Designing a minibinder against a MarR family regulator

The target is a MarR family transcriptional regulator from Hylemonella gracilis.

Target sequence: MPPAEQAFELIHAIMHLHRAQQLRGLPEGPSELSHMEGKALGFIARHPGATQSELVTRSRRDKAQIARLIGHLRERGLIETQVDAQDRRSQRLQLSAAGQRLHETQQERWRKLARQGMASLSAEENRLLVALLQKVEQSLREDADTGNA

Starting binder: GKLSYEEIVDLLTELIKEGHASLNGEPAPNDYYGNPEKLAKFLKEKVPDFSDKKINELVFAYRNGVDDVLDEKPLSEEVARKSAKRVLDLVLQ

Folding the sequences together gives this model.
Amino acid sequence: MPPAEQAFELIHAIMHLHRAQQLRGLPEGPSELSHMEGKALGFIARHPGATQSELVTRSRRDKAQIARLIGHLRERGLIETQVDAQDRRSQRLQLSAAGQRLHETQQERWRKLARQGMASLSAEENRLLVALLQKVEQSLREDADTGNA
Amino acid sequence: GKLSYEEIVDLLTELIKEGHASLNGEPAPNDYYGNPEKLAKFLKEKVPDFSDKKINELVFAYRNGVDDVLDEKPLSEEVARKSAKRVLDLVLQ
């Protein structure tokens, strides 16, 4: 198998193994954030007061998808919103106390899994792996943006 | 009754199509993606032989399964079913 094909086969296998680890670590009850919800809360945690429009831009996702995700998070009491004075159609976002606690708890769990999964790599090997994966991610994003996929 | 693997895959396929439609702003009969507790209750009814732990895993895996296909526009039956199989296989391992 050519190295590029082998690399993608390994990425799929690693993703499957990582998701199995996530399932084994779930708290009781169905309250855990989805991957997309977790990303949204993480962005809001890092940029309190950011607008919904800024999240759309930074995520590179459809406005409708982001609006639905924000709606779900607000209905669950995980974020709070304020009308943006400069764009009355947009809202400024911040985590509620409950959203902050859930974000921190889930982030700690995922960080632990990442450290465990990468424990066999040196710090230099981890830095190289990140750089290589970023190159691949950027190439795939450019193809999707141009419609070549 | 007890659903077979293929019947659970059929159920999950329809749920993934619903979640995809809902998140893309299209009409959907239910918003289970956004209501994980409601989904857990529904799944306990449909798959009563799964433990509460397995139902919780299925809710989590389902919602990530929807995330995985969110950019498929349109979402084909084949792609939705493939995601449903990945979701169920992950929970059953």

Every structure here is computed, and every effect on binding reflects how a structure prediction model rates the interface, with nothing measured.

1. The first candidate makes the substitutions E37D+N64Y+K73E in the binder and scores far below the starting design. Asp37 only grazes target Pro30, and Glu73 loses the salt bridge that lysine made with target Asp62. Tyr64 trades a hydrogen bond to the backbone of target His35 for contacts with target Arg19, Gln22 and His35, while binder Asp67 loses its bond to the backbone of target Met36. The losses probably outweigh the new packing, though no single substitution can be blamed.

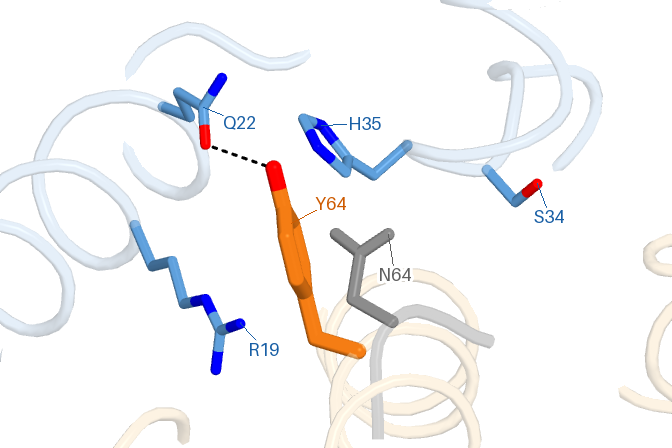
N64Y beside target Arg19, Gln22 and His35, with the old side chain in gray, the new one in orange and target residues in blue. In every panel, a dashed line is a polar contact in that particular model; the text counts only contacts that most of the models share.

2. With N56D+E57K+D67V, again made on the starting design, the modelled interface deteriorates. Binder Asp56 keeps a hydrogen bond to the backbone of target Gly29 but drops the one to target Pro27. Lys57 rests against target Leu23 as glutamate did. Val67 still touches target Met36, but its hydrocarbon side chain cannot bond to the backbone there. The missing hydrogen bonds are a plausible cause.

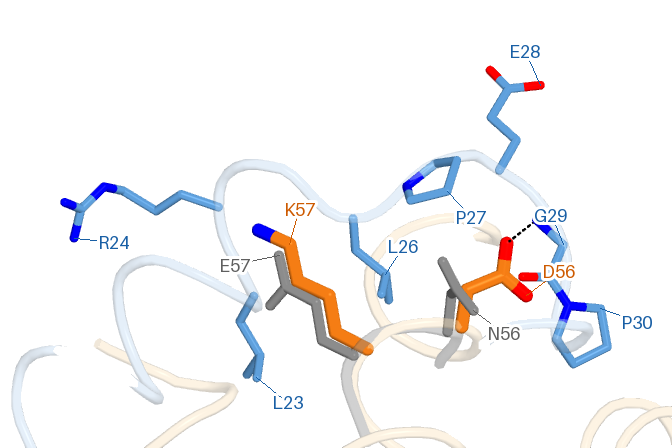
N56D+E57K near target Leu23, Arg24 and the loop from Leu26 to Pro30.

3. S22E+A28V+V47L improves the modelled interface and becomes the best design so far. Binder Glu22 keeps its backbone hydrogen bond to target Arg68 and gives up serine's side-chain bond to it. The longer side chain instead lies against target His72 and bonds to it, taking over that role from binder Asp31. Val28 and Leu47 make no lasting contact with the target, so Glu22 is the most visible change, although its effect is not isolated.

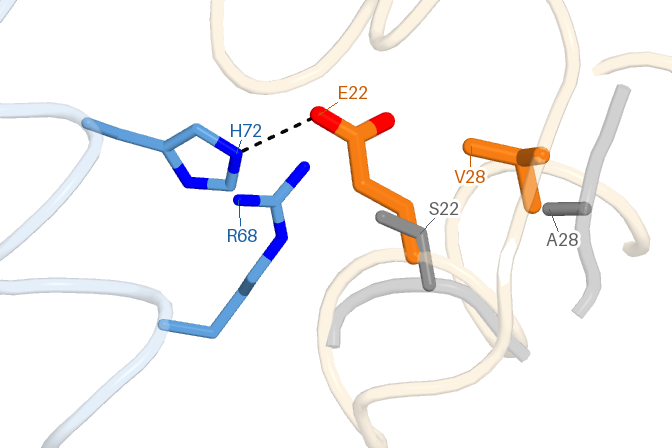
S22E+A28V, shown with target Arg68 and His72.

4. Built on candidate 3, L23V+D68E+V91D scores far below it. The model cannot place this binder reliably, so only the old contacts offer clues. Binder Leu23 lay against target Arg68, binder Asp68 formed a salt bridge with target Arg19, and binder Val91 brushed target Leu23. Putting a charge near that hydrophobic target residue could be costly, but so could disturbing either of the other contacts.

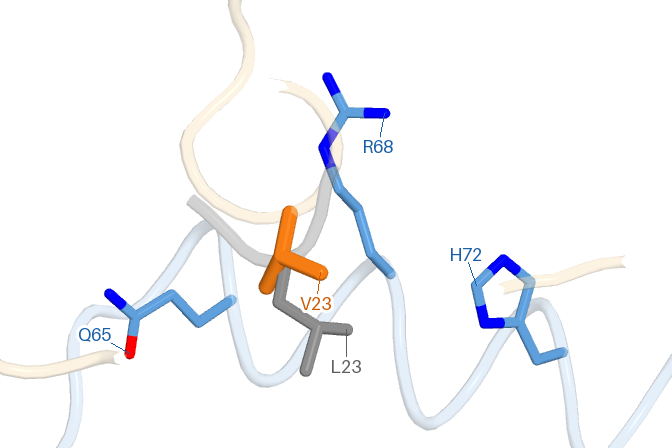
The binder's L23V, with target Gln65, Arg68 and His72.

5. The modelled interface deteriorates sharply with K54A+E57V+D67E. The binder shifts on the target: Val57 loses touch with target Leu23, and Glu67 makes neither of aspartate's hydrogen bonds to target Ser34 and Met36. Binder Phe60 also leaves target Leu26, and binder Leu90 leaves target Arg19. Position 54 has no stable contact before or after. With the whole binder displaced, it is hard to tell which substitution starts the trouble.

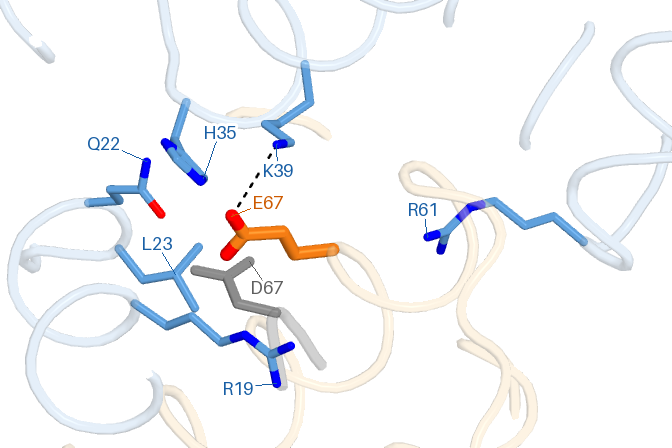
D67E near target His35, Lys39 and Arg61, with the earlier binder superimposed on this candidate's pose.

6. V59P+D71A+L90M scores far below the best design so far, and the prediction settles on no trustworthy arrangement. Binder Ala71 cannot keep aspartate's salt bridge to target Arg61, and Met90 replaces a leucine nestled against target Arg19, Ala20 and Leu23. Val59 hardly met the target, but it sits in the binder's third helix, which supplies much of the interface. Proline lacks a backbone amide hydrogen and may well distort that helix.

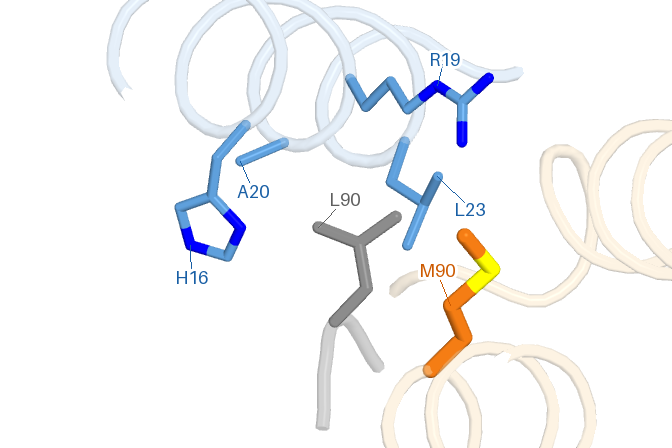
L90M overlaid on the earlier design's pose, beside target His16, Arg19, Ala20 and Leu23.

7. Next comes P36I+F60L+D67F, and the modelled interface deteriorates severely, leaving the binder's position uncertain. All three replaced residues touched the target. Binder Pro36 met target Pro30 and Arg76, while binder Phe60 lay among target Gln22, Leu23, Leu26, Glu32 and Trp110. Leucine offers less surface to fill that site, and a phenylalanine at 67 cannot reproduce aspartate's hydrogen bonds. Either change could contribute.

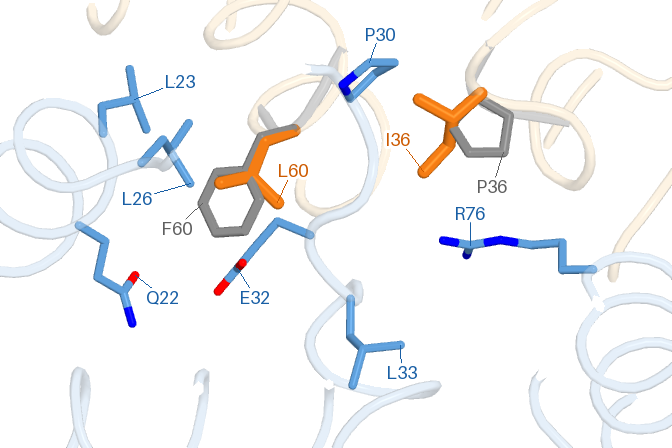
F60L+P36I overlaid on the earlier design's pose, with target Leu23, Leu26, Pro30 and Arg76.

8. K54E+E57I+F60E lands far below candidate 3. Binder Glu60 still reaches target Leu23 and Leu26, but loses the ring's contacts with target Gln22, Glu32 and Trp110. Ile57 only skims the surface, and Glu54 has no steady partner on it. A carboxylate is expensive to pull out of water and press against leucines, so the loss of Phe60 is the leading suspect, though it is not tested alone.

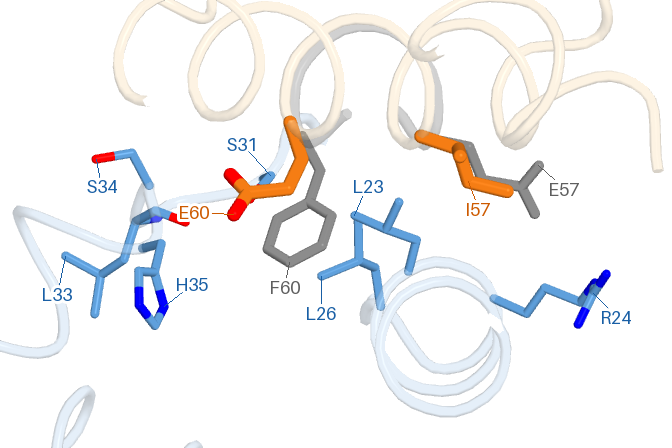
F60E+E57I, with target Leu23, Arg24, Leu26 and Ser31.

9. L23F+D67N+D71T scores about level with the best design so far and is not kept. Binder Phe23 spreads over target Gln65, Arg68, Leu69 and His72, where leucine met only Arg68. Asn67 keeps the hydrogen bond to target Ser34 but loses the one to the Met36 backbone. Salt bridges also disappear between binder position 71 and target Arg61, and between binder Asp31 and target Arg68. The wider packing may offset these polar losses.

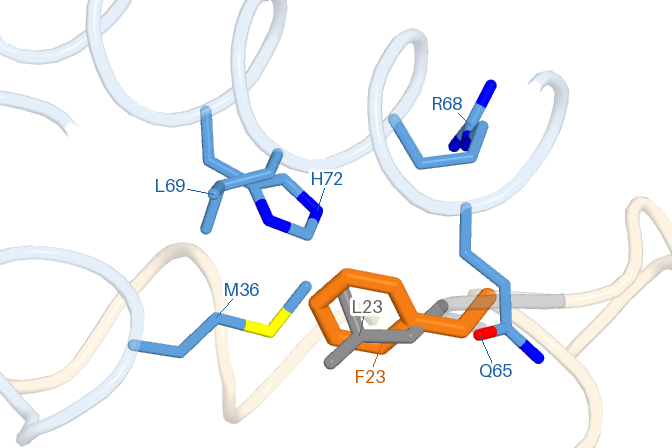
The binder's L23F among target Gln65, Arg68, Leu69 and His72.

10. E57R+D67E+L90A leaves the modelled interface rated much the same, so candidate 3 stays. Binder Arg57 adds a hydrogen bond to the backbone of target Leu23 and touches target Leu26. Glu67, one carbon longer than aspartate, retains the old contacts and also bonds to the backbone of target His35. Ala90, however, gives up nearly all of leucine's packing against target Arg19, Ala20 and Leu23. Gains and losses plausibly cancel.

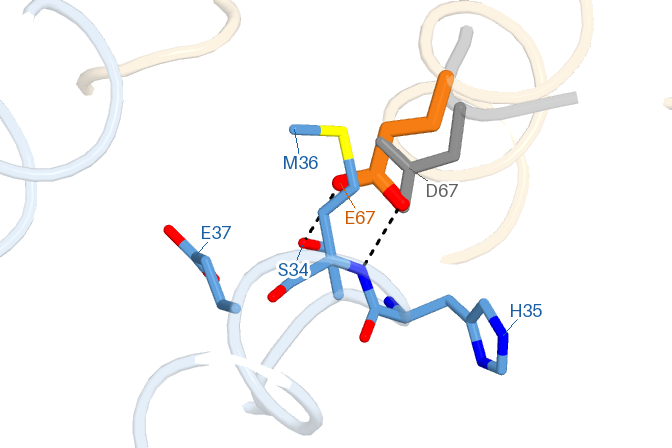
D67E alongside target Ser34, His35, Met36 and Glu37.

11. With E22K+L70Y+D71T, the modelled interface deteriorates greatly. Binder Lys22 loses its bonds to target Arg68 and His72, and Thr71 gives up the salt bridge to target Arg61. Tyr70 preserves the packing on target Met36 and Gln65 and adds a hydrogen bond to the latter. Elsewhere, binder Pro36 and Ala40 leave target Pro30. Since D71T was tolerated in candidate 9, a positive lysine near target Arg68 or the extra bulk at 70 seems a likelier cause.

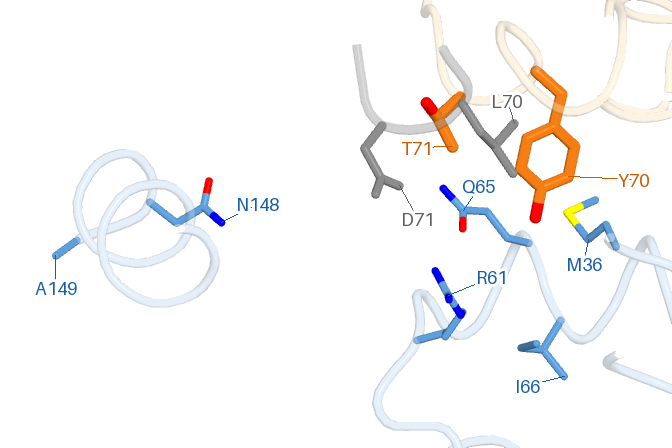
L70Y+D71T, with target Met36, Arg61 and Gln65.

12. The candidate carrying N56S+R63Q+N64Y scores far below the best design so far. Binder Ser56 bonds to the backbone of target Gly29, but Gln63 loses arginine's salt bridge to target Glu37 and its hydrogen bond to the backbone of target Glu32. Tyr64 gains contacts, yet as in candidate 1, the binder's bonds to the backbone of target His35 and Met36 vanish. The repetition suggests that tyrosine is too bulky for a close fit here.

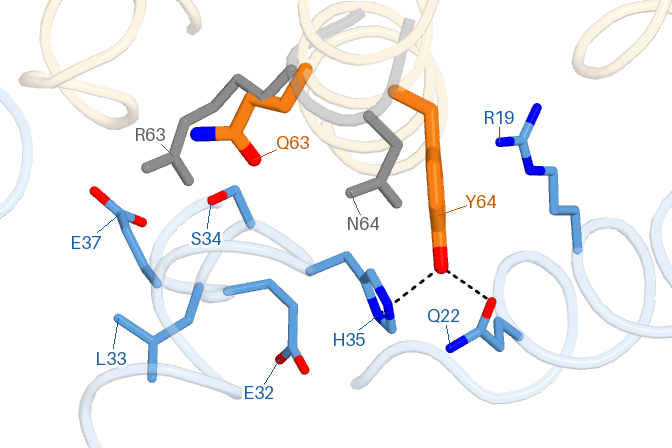
R63Q+N64Y near target Arg19, Glu32, His35 and Glu37.

13. L3M+E57R+D67E scores above candidate 3 and is carried forward. As in candidate 10, binder Arg57 bonds to the backbone of target Leu23, and Glu67 bonds to target Ser34 and the backbone of His35 and Met36. Binder Tyr33 also picks up target His72. This time Leu90 remains, which may let those gains count, although Met3, with no regular target contact, differs too. D67E also appeared in candidate 5, so its worth seems to depend on the accompanying substitutions.

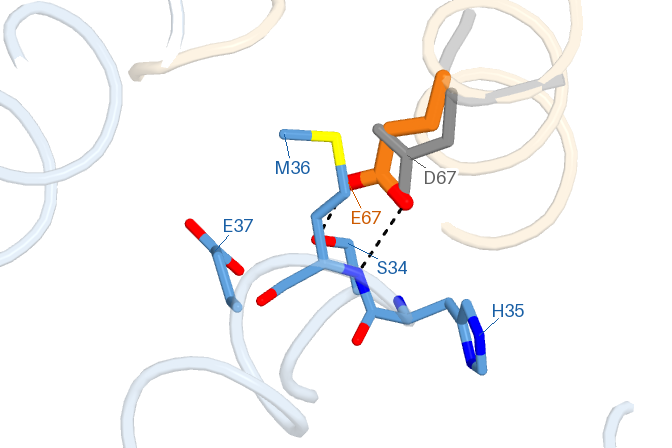
D67E and the target segment from Ser34 to Glu37.

14. Adding P27D+Y62V+R86E to candidate 13 improves the modelled interface, making this the best design so far. None of these binder positions touches the target consistently, before or after. Elsewhere, binder Asn64 gains contact with target Ser34, and binder Pro36 loses contact with target Pro30. These small changes do not explain the result. An effect on the binder's own fold or overall charge is possible.

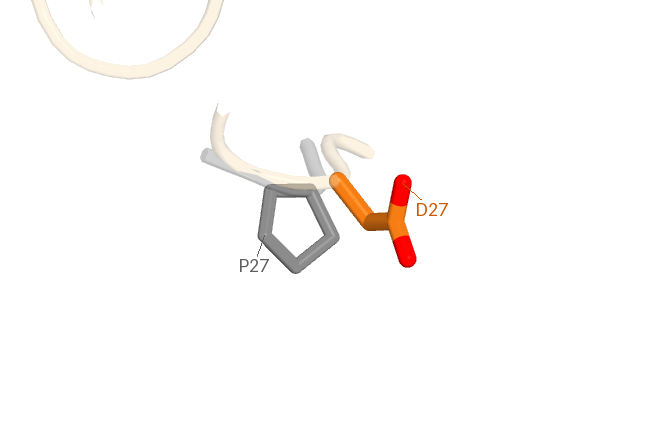
P27D on the binder, with no target residue near enough to draw.

15. N64E+L70G+L90R scores far below candidate 14. Binder Glu64 gains a salt bridge to target Arg19 but loses asparagine's bond to the backbone of target His35. Gly70 has no side chain to cover target Met36 and Gln65. Arg90 still meets target Leu23, but brings a positive charge close to target Arg19, where leucine used to pack. Lost hydrophobic contact and charge repulsion probably outweigh the new ion pair.

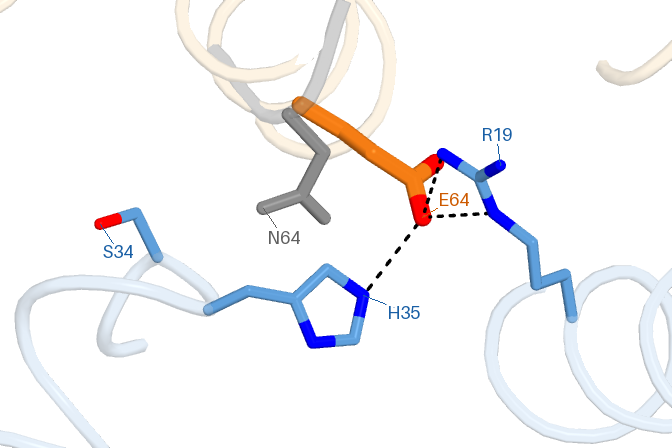
N64E beside target Arg19, Ser34 and His35.

16. The modelled interface deteriorates under E22D+L23V+Y33H. Binder Asp22 forms a salt bridge with target Arg68 and still bonds to target His72, but loses the backbone bond to the former and the packing on the latter. Binder Val23 touches target Gln65 in place of Arg68. His33 lacks tyrosine's hydrogen bond to target Ser34 and scarcely reaches His72. All three side chains are smaller, suggesting that reach matters along this target helix.

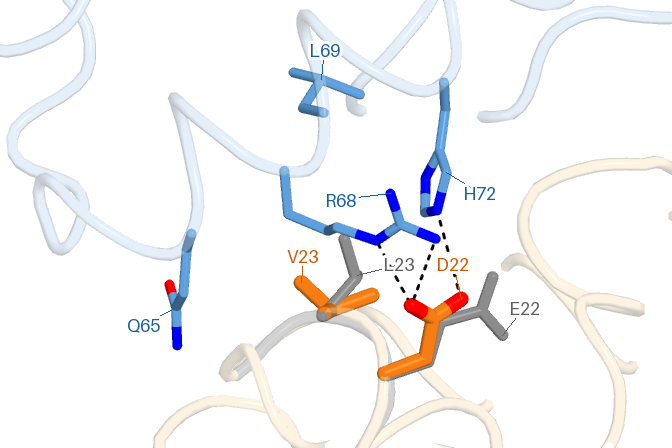
The binder's L23V+E22D, with target Gln65, Arg68, Leu69 and His72.

17. R63A+E67Q+L70A scores far below the best design so far. Binder Ala63 loses the salt bridge to target Glu37. Gln67 stays against target Met36 but makes none of glutamate's hydrogen bonds, perhaps because a neutral amide is a weaker acceptor than a carboxylate. Ala70 bonds to target Gln65 through its backbone but gives up leucine's packing. Several neighbouring contacts go at once, so their shares cannot be separated.

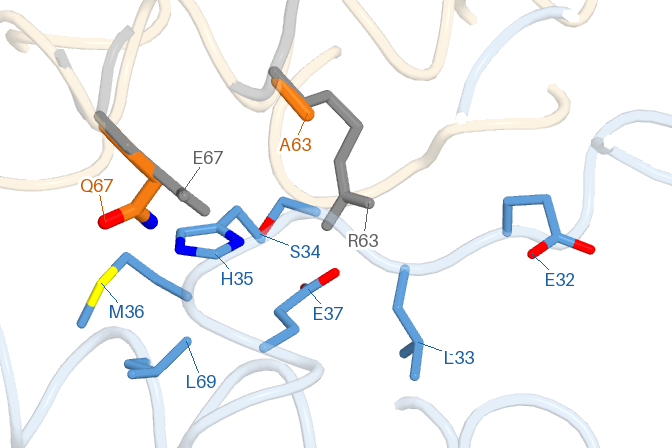
E67Q+R63A, with target Ser34, His35, Met36 and Glu37.

The best design overall is candidate 14, which combines S22E+A28V+V47L, L3M+E57R+D67E and P27D+Y62V+R86E. It scores far above the starting design, and its interface is predicted with confidence.

Final binder: GKMSYEEIVDLLTELIKEGHAELNGEDVPNDYYGNPEKLAKFLKEKLPDFSDKKINRLVFAVRNGVEDVLDEKPLSEEVARKSAKEVLDLVLQ

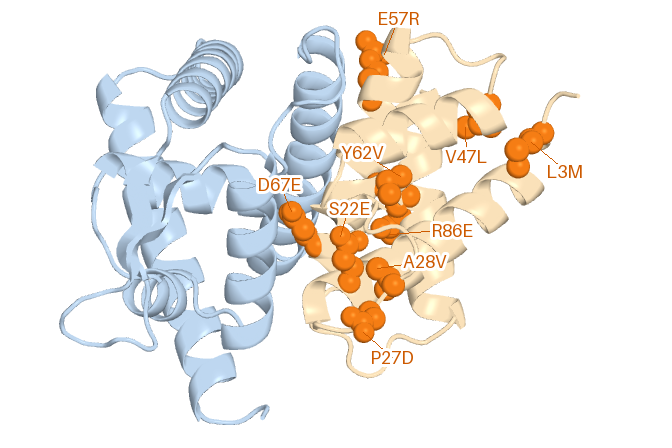
The final complex, with the target in pale blue, the binder in pale orange and side chains that differ from the start as orange spheres.

What does this target want from a binder? Because the substitutions come in groups, preferences at single positions are inferences. The predictions favor a third helix that hydrogen bonds to the target's exposed backbone: binder Asn56 to target Gly29, Arg57 to target Leu23, a compact Asn64 to target His35, and a carboxylate at 67 to target His35 and Met36, both of which glutamate can reach. Binder Arg63 adds a positive partner for target Glu37.

Around those bonds, the predictions favor substantial hydrophobic side chains: an aromatic Phe60 against target Leu23 and Leu26, Leu70 against target Met36, and Leu90 against target Arg19, Ala20 and Leu23. Near target Arg68 and His72, they favor side chains with reach, such as binder Glu22 and Tyr33, with leucine or perhaps phenylalanine at binder position 23. The best design also keeps salt bridges from binder Asp31, Asp68 and Lys73 to target Arg68, Arg19 and Asp62, respectively.

The predictions disfavor binders with proline in the third helix, a smaller or charged residue at 60, tyrosine at 64, a hydrophobic residue at 67, a positive charge at 22 or 90, or pared-down side chains at 63 and 70. On this target, new contacts look most useful when the existing backbone bonds and hydrophobic packing survive alongside them.